# Side-chain changes in a nanobody against a heavy metal transporter

The starting design is a 123-residue nanobody, modelled against two helices and an adjoining loop of a heavy metal transporter from Leptotrichiaceae. The target sequence may represent just one domain of that protein.

Target sequence: MKKIVGIEGMSCSHCAKKVEDAFYELPETENVKVNLDDKNAEIEFSSDIDDKIISDLIKSAGYTVTCIKNA

Starting nanobody: QVQLQESGGGLVQAGDSLRLSCAASGRNFSELAMGWFRQAPGKEREFVAASGLITRYADSVKGRFTISRNNAKNTVYLQMNSLKPEDTAVYYCVALVRLYGPGGGTYGKEDYWGQGTQVTVSS

A model of the two together, with the target as the first chain:
């Protein structure tokens, strides 16, 4: 299952690493790709995960979720 | 490698409390995301709680279970209050270890699991 998460506040490769680290704290996360230019991340999950969990996770990492789309 | 040992399971009556402990050995426990899963007979293993950047609970245990950790003792805890017969299961501790690539970016994770501790709640 793939989701595309819009993320505001990522300015550099350091920010990308923090977002990657955050997503890999979830047992459901199989793969993460952060796209700095597109201001989003693409995540593959092993099972469905509540979008609120994603929003809370990214807020705790220091960034803002702008949208979550199922791909 | 990380090794996990659960303890604190047992037989209790509905409404009772139990506290599970999971002692981790190996390395770098302040960097681990840790949590609990459970498996009831004839059912698939299900998520219970996790402690890390955020704290998560399964809907079925919210308000009754609390996850906490003591990094100095390399231990994560699950406080289980108001236990119900439906909570009967083997409870497994899990630790997630990030895998880093040559540039330092995170490309994956490995899951480490304990052997499990039985919790039985009689009505």
């Amino acid at each position: 299952m793939k989701k595309i998460v819009g993320i505001e506040g990522m300015s550099c490769s350091h920010c990308a690493k923090k977002v990657e680290d955050a997503f890999y704290e979830l047992p459901e996360t199989e793969n993460v790709k952060v796209n700095l230019d597109d201001k989003n991340a693409e995540i593959e999950f092993s099972s469905d995960i509540d979008d609120k969990i994603i929003s809370d996770l990214i807020k705790s990492a220091g960034y803002t979720v702008t949208c979550i789309k199922n791909a | 490698q990380v090794q996990l040992q659960e303890s604190g399971g047992g037989l209790v009556q509905a409404g009772d409390s139990l506290r599970l402990s999971c002692a981790a050995s190996g390395r770098n426990f302040s960097e681990l995301a840790m949590g609990w899963f459970r498996q009831a007979p004839g059912k698939e293993r299900e998520f219970v709680a996790a402690s890390g950047l955020i704290t998560r609970y399964a809907d079925s245990v919210k308000g009754r279970f609390t996850i906490s950790r003591n990094n100095a003792k390399n231990t994560v805890y699950l406080q289980m209050n108001s236990l119900k017969p439906e909570d009967t299961a083997v409870y497994y501790c899990v630790a997630l270890v990030r895998l880093y690539g040559p540039g330092g970016g995170t490309y994956g994770k490995e899951d480490y699991w304990g052997q499990g501790t039985q919790v039985t709640v009689s009505s």

Residues are numbered sequentially along each chain, without an antibody numbering scheme. The binder's CDR2 lies against the target helix running through I53 to A61 and reaches across to A22, E25 and E28. CDR3 follows the other helix, past target E20, D21 and Y24, into the loop at P27 and T29. Binder A33 in CDR1 rests on target E25, and framework F37 on target P27.

Every structure and effect described here is computed, with none measured in an experiment. Each step is compared with the parent sequence, meaning the best design up to that point. All changes are in the binder.

## CDR2 and the contacts around the target loop

Step 1 is R56K. Binder R56 forms a salt bridge with target E28 and lies against target L26 and I53. The predicted effect on binding is detrimental, and the change is dropped. The variant has no reliable placement on the target. Lysine keeps the charge, so arginine's longer reach or its flat guanidinium group may be what matters.

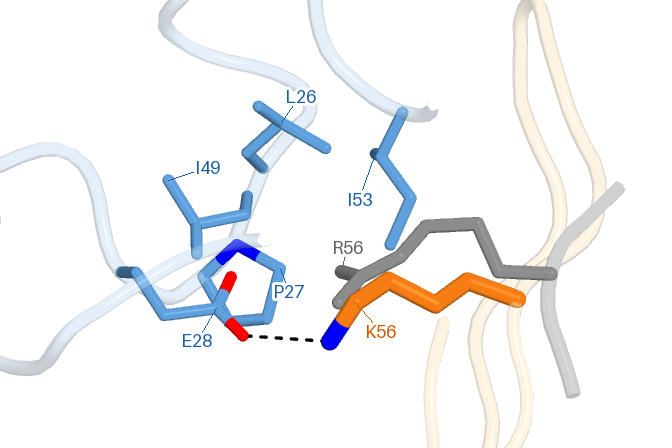
R56K near target L26, E28 and I53, with the old side chain gray, the new one orange and target residues blue, as in all the close-ups. Dashes in these pictures mark polar contacts in a single prediction; the description keeps to bonds found in a majority of the models.

Step 2, I54P, replaces a CDR2 isoleucine that rests on target D56 and L57. With proline, the binder's predicted hold loosens greatly, and no dependable complex emerges. Proline offers less hydrophobic reach and restricts the backbone, either of which could unsettle this loop.

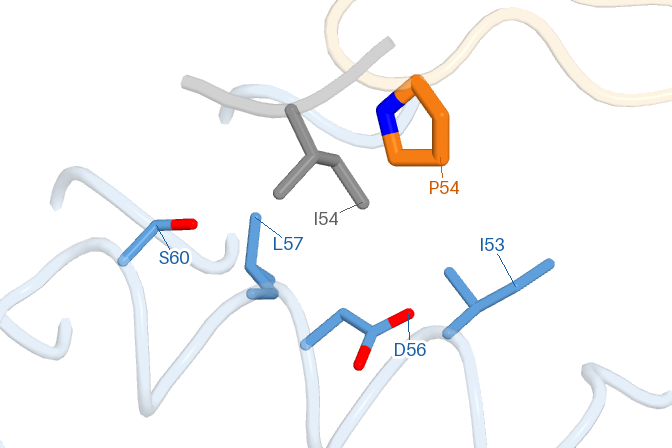
I54P beside target D56 and L57.

Step 3 is K109R in CDR3. The lysine touches target Y24, P27 and T29 and hydrogen-bonds to the backbone of P27. If the binder takes on arginine, its engagement will likely be enhanced, and K109R enters the parent sequence. R109 still lies against Y24 and P27 but now bonds to the backbone of four target residues: Y24, L26, P27 and T29. Guanidinium has several hydrogen-bond donors, which probably suits the carbonyl oxygens exposed where the helix ends.

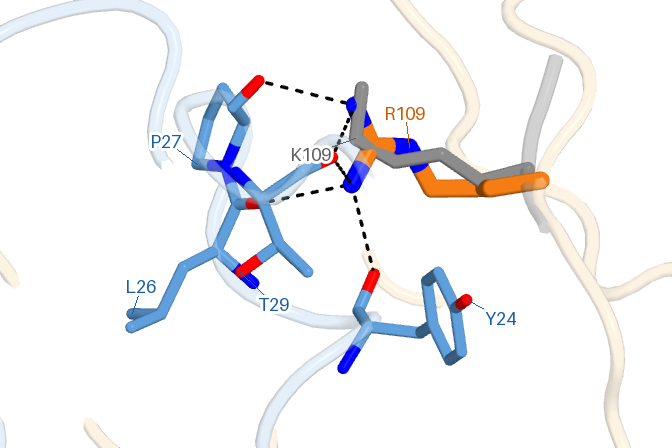
K109R with target Y24, L26, P27 and T29.

Step 4 is L53F+L99I. Binder L53 sits among target A22, L57, S60 and A61, with its backbone bonded to target E25, while binder L99 has no lasting contact. The computed effect is unfavorable, and the binding position becomes uncertain. A phenyl ring may be too bulky between the helices, although L99I could also contribute.

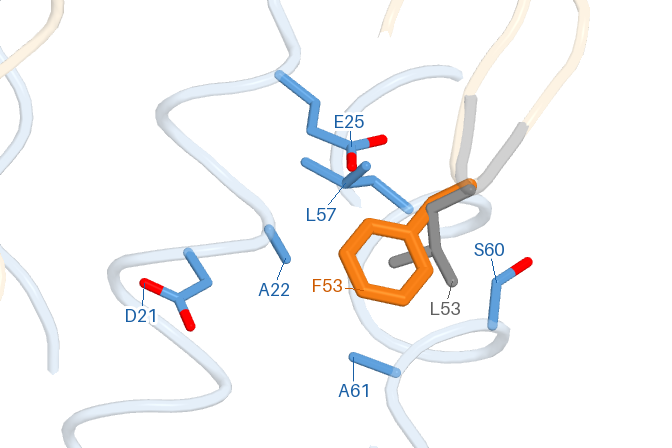
L53F among target A22, E25, L57, S60 and A61.

Step 5, L53F+R56Y, changes that same leucine along with the arginine paired to target E28. The modelled hold weakens sharply, with no trustworthy arrangement of the two proteins. Tyrosine cannot form a salt bridge, which may compound any crowding at binder position 53.

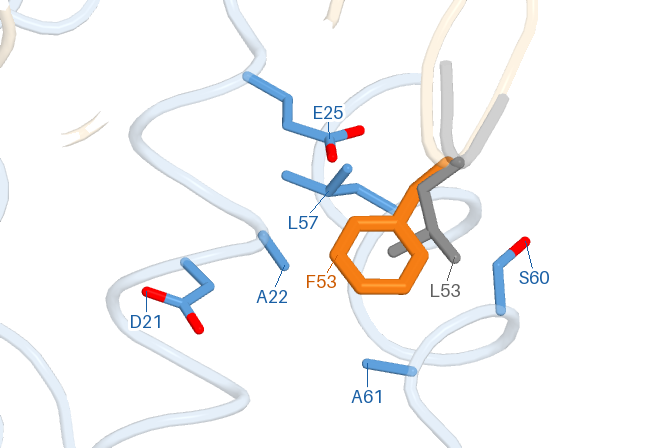
L53F with target A22, L57 and A61.

Step 6 is R109F, replacing the arginine that bonds to the backbone around the target loop. Engagement is expected to be impaired, so the arginine stays. F109 touches only target Y24. Binder L96 also loses target P27, and binder T106 its bond to target E20, though binder L53 gains a backbone bond to target S60. A ring with no donors seems a poor match for this polar site.

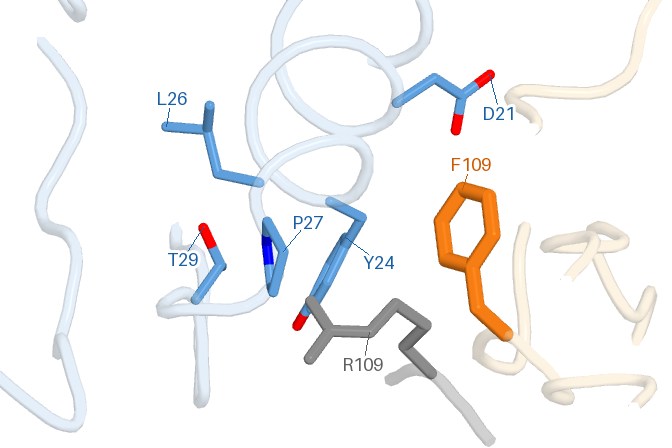
R109F beside target Y24, P27 and T29.

Step 7, R56V+R109G, removes both the arginine at target E28 and the one along the loop backbone. The predicted effect is strongly detrimental, and the nanobody finds no convincing position. Neither replacement can make side-chain hydrogen bonds, but the loss cannot be divided between them.

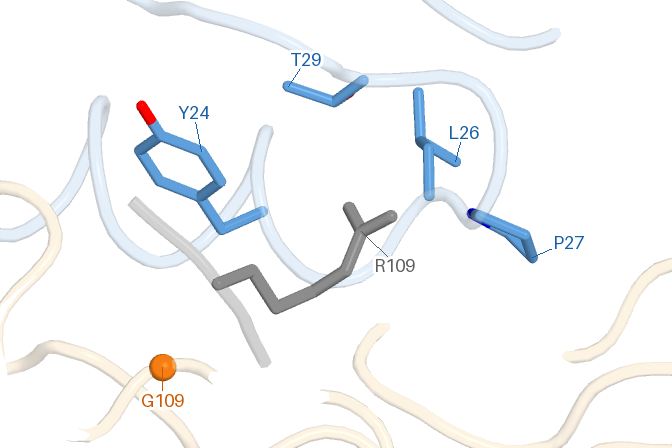
R109G laid onto the earlier design's pose, near target Y24, L26, P27 and T29.

## CDR3 and CDR2 along the two helices

Step 8 is G105Y, at a CDR3 glycine that only grazes target E20. The predicted hold is essentially unchanged, and the parent sequence stands. Tyrosine also just brushes E20, so its added bulk apparently finds little to do.

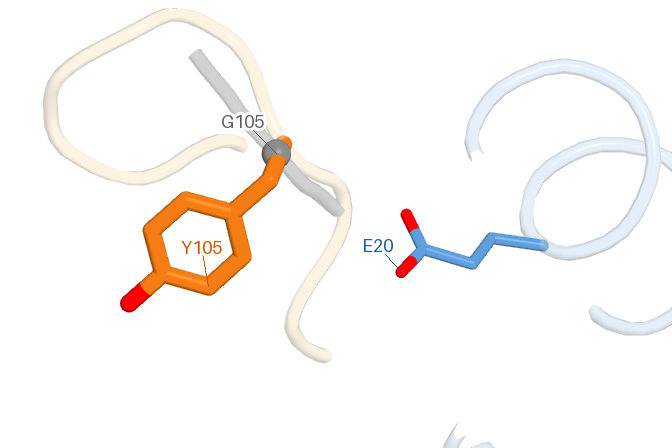
G105Y near target E20.

Step 9 is L53I+L96I. Binder L53 lies between the target helices, and binder L96 rests on target E25 and P27. With both changes, engagement will likely be severely impaired, and the complex cannot be modelled with confidence. Isoleucine is as large as leucine but branches nearer the backbone, suggesting that shape matters at one or both sites.

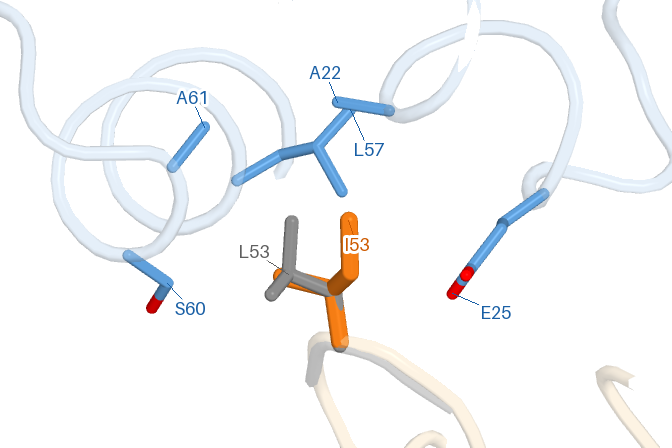
L53I with target A22, E25 and L57.

Step 10 is R56K+T106Y. Besides the arginine paired with target E28, it changes a threonine that hydrogen-bonds to target E20 and D21 and touches target Y24. The computed effect is very unfavorable, leaving the placement unresolved. R56K already fares poorly alone, and a large ring at position 106 may add to the trouble.

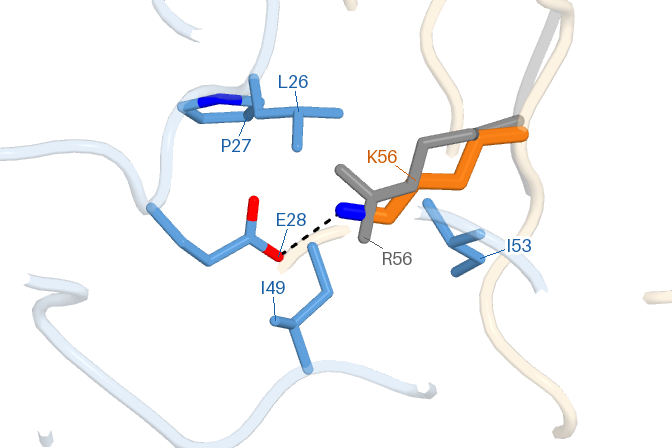
R56K near target L26, E28 and I53.

Step 11 is G108F+R109Q. Binder G108 skims target Y24, next to R109 and its four backbone partners. The predicted hold loosens, and neither change is kept. F108 makes no consistent contact, and Q109 scarcely reaches Y24. Binder R98 trades its salt bridges to target D21 and E25 for a bond to the Y24 backbone. Glutamine may be too short to replace arginine, though losing a flexible glycine could matter too.

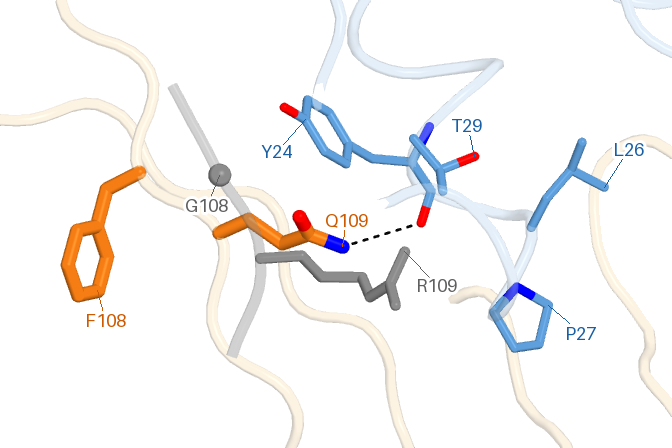
G108F+R109Q beside target Y24, L26, P27 and T29.

Step 12 is R56M+R98K. Binder R56 pairs with target E28, while binder R98 pairs with target D21 and E25 and lies against Y24. Engagement is expected to suffer badly, and no clear binding position appears. Methionine gives up the charge facing E28, a plausible cause, but the lysine's share is unknown.

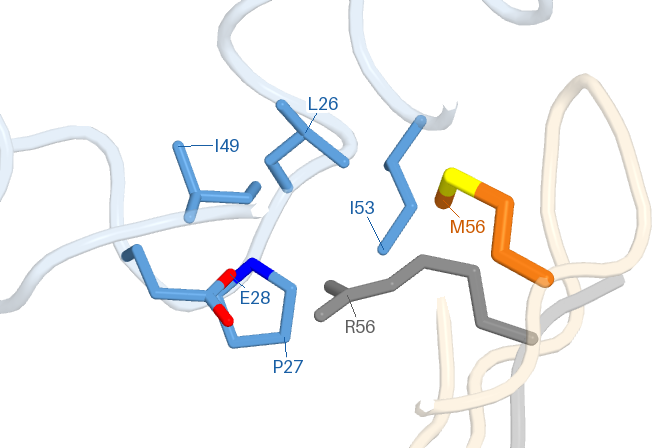
R56M with target L26, E28 and I53.

Step 13, L53S+L96Q, changes the leucine between the helices and the one on target E25 and P27. The predicted effect is highly detrimental, again without a credible complex. Both replacements are polar and probably give up useful hydrophobic burial.

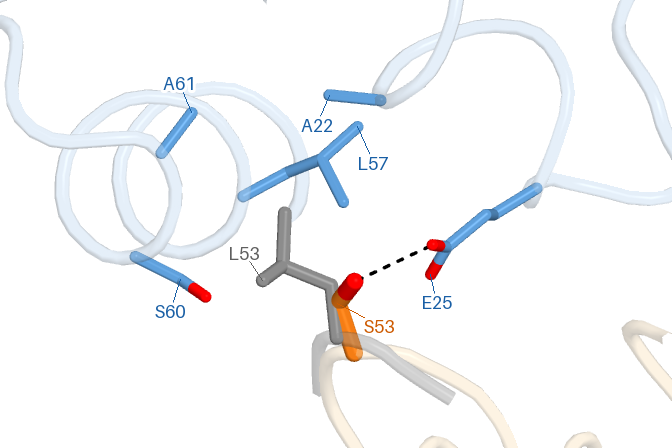
L53S among target A22, L57, S60 and A61.

## The residues facing target K17 to E25

Step 14 is Y100E+G103Y in CDR3. Binder Y100 leans on target K17, and binder G103 has no regular partner. The modelled hold tightens, and both changes join the parent sequence. E100 keeps the K17 contact and adds a salt bridge, while Y103 makes no persistent contact. Charge pairing is the visible explanation, but an effect of Y103 on loop shape cannot be excluded.

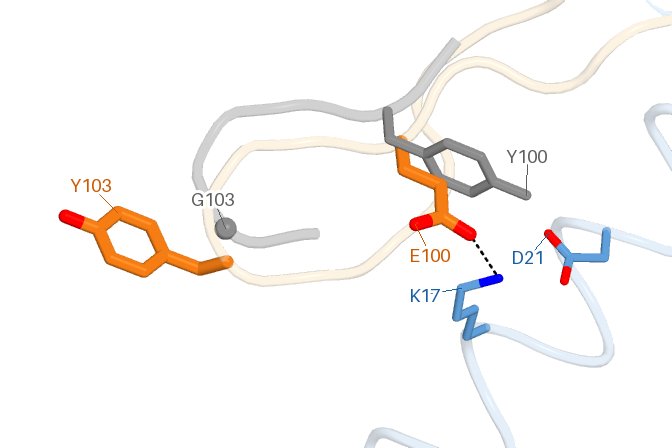
Y100E+G103Y near target K17 and D21.

Step 15 applies G105Y to this new parent sequence, where the glycine still only skims target E20. Engagement will likely be preserved at about the same level, and the change is not adopted. As before, the tyrosine makes only marginal contact with E20.

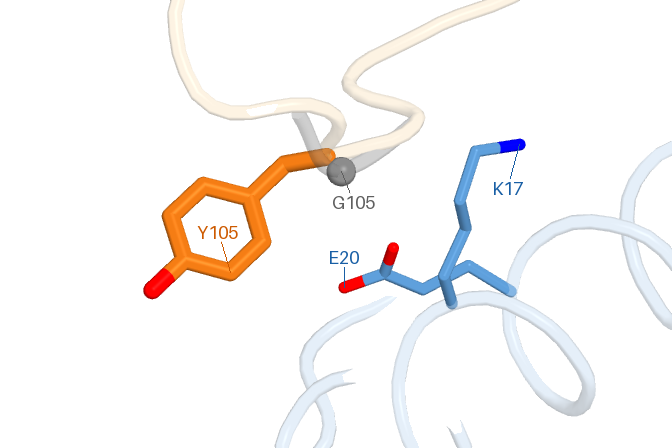
G105Y near target K17 and E20.

Step 16 is R98W+G108Y. Binder R98 holds salt bridges to target D21 and E25, and binder G108 lightly touches target Y24. The computed effect is detrimental. W98 hydrogen-bonds to D21 and lies against D21, Y24 and E25, while Y108 finds no stable partner. Binder L96 loses E25, and binder E100 loses target K17 entirely. One or both rings may displace neighboring parts of CDR3.

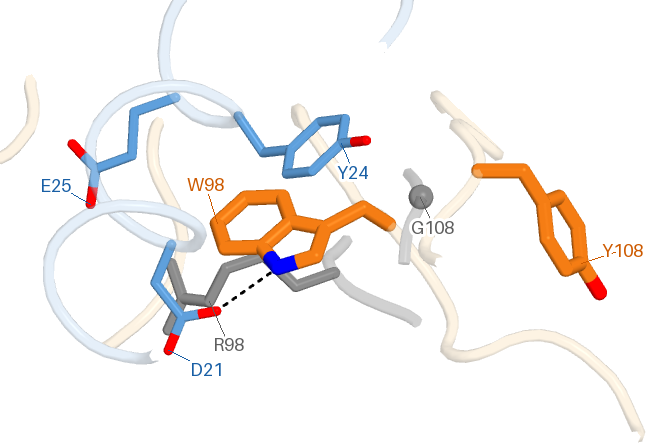
R98W+G108Y with target D21, Y24 and E25.

Step 17, T106S, removes a methyl group from the threonine that meets target E20, D21 and Y24. The predicted hold loosens, so threonine remains. Serine keeps the backbone bond to E20 and the Y24 contact but loses the D21 hydrogen bond. Binder Y107 also loses its backbone bond to Y24, and binder E100 its packing on target K17. The methyl probably helps orient the hydroxyl and steady the loop.

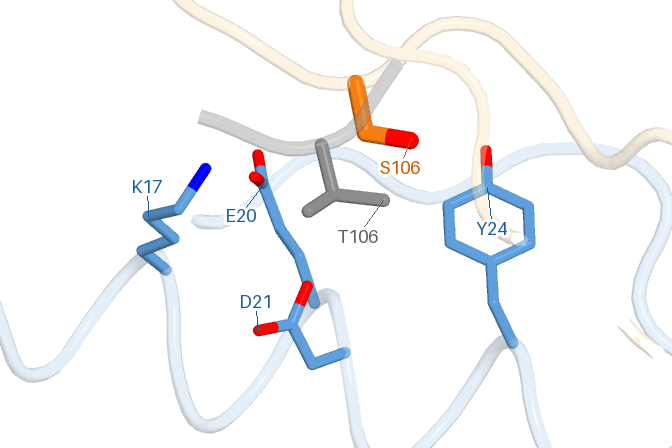
T106S beside target E20, D21 and Y24.

Step 18 is L53V. In this parent sequence, the leucine touches target A22, E25, L57 and S60. If the binder takes on valine, its engagement will likely be greatly impaired. V53 keeps the other contacts and the backbone bond to E25 but no longer reaches A22, and binder R98 now sits near the like-charged target K17. Valine seems too short to fill the space between the helices.

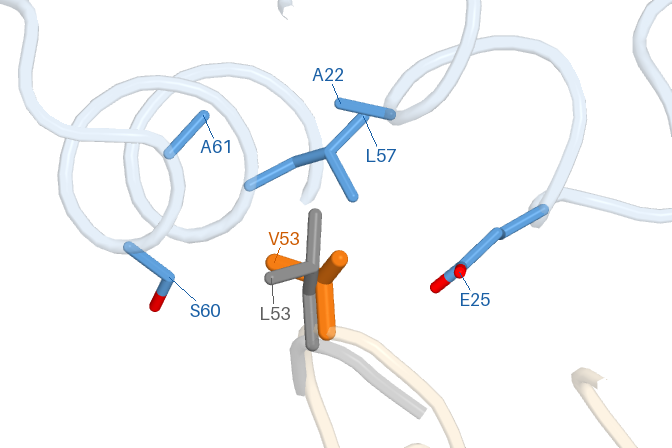
L53V with target A22, E25, L57 and S60.

Step 19 is R98S+G105Y, changing the arginine paired with target D21 and E25 and the glycine at the edge of target E20. The predicted effect is favorable, and both changes are kept. S98 hydrogen-bonds to D21, while Y105 still only grazes E20. Binder L53 gains a backbone bond to target S60, and binder T106 now packs against E20. Because G105Y alone is neutral on this parent sequence, R98S is the likelier source of the gain. The salt bridges of R98 and E100 all disappear, so the contacts explain the result only partly. A smaller residue may let its neighbors settle closer.

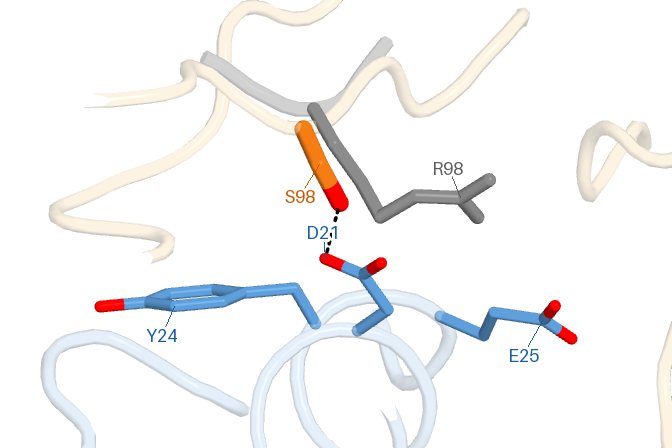
R98S near target D21, Y24 and E25.

## The whole interface

The best design overall carries R98S+Y100E+G103Y+G105Y+K109R. It is predicted to bind far better than the starting nanobody, although its modelled interface is only moderately confident.

Final nanobody: QVQLQESGGGLVQAGDSLRLSCAASGRNFSELAMGWFRQAPGKEREFVAASGLITRYADSVKGRFTISRNNAKNTVYLQMNSLKPEDTAVYYCVALVSLEGPYGYTYGREDYWGQGTQVTVSS

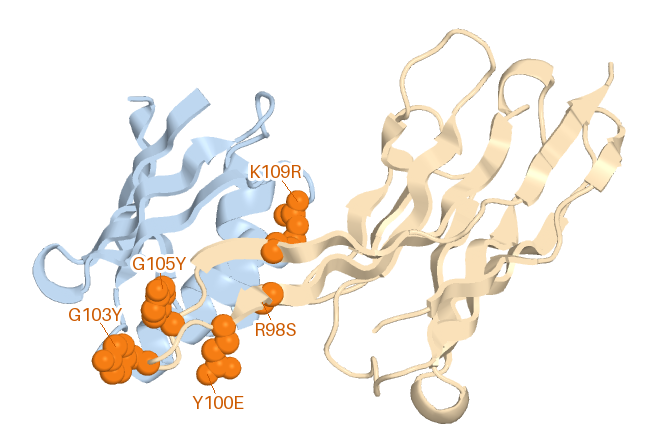
The final complex, with the target pale blue, the binder pale orange and the side chains that differ from the start as orange spheres.

The predictions favor an interface carried by binder positions 53, 54, 56, 106 and 109. Leucine at 53 fits between the target helices, with isoleucine at 54 beside it on target L57. Arginine at 56 pairs with target E28, and arginine at 109 bonds to the backbone from target Y24 to T29. Lysine falls short at both. Threonine at 106 meets target E20, D21 and Y24.

Around this core, the predictions favor a small polar residue at 98 facing target D21. Glutamate at 100 facing target K17 and leucine at 96 on target E25 and P27 also belong to the best design, though neither position is changed alone. Tyrosine at 105 is tolerated but adds little by itself.

The predictions argue against shortening or reshaping L53, placing proline at 54, trimming T106 to serine, or replacing R56 or R109. Aromatic rings at 108 appear only in poorer combinations and make no steady contact. On this target, the modelled fit depends on side-chain shape and well-placed hydrogen bonds more than on added bulk or the number of salt bridges.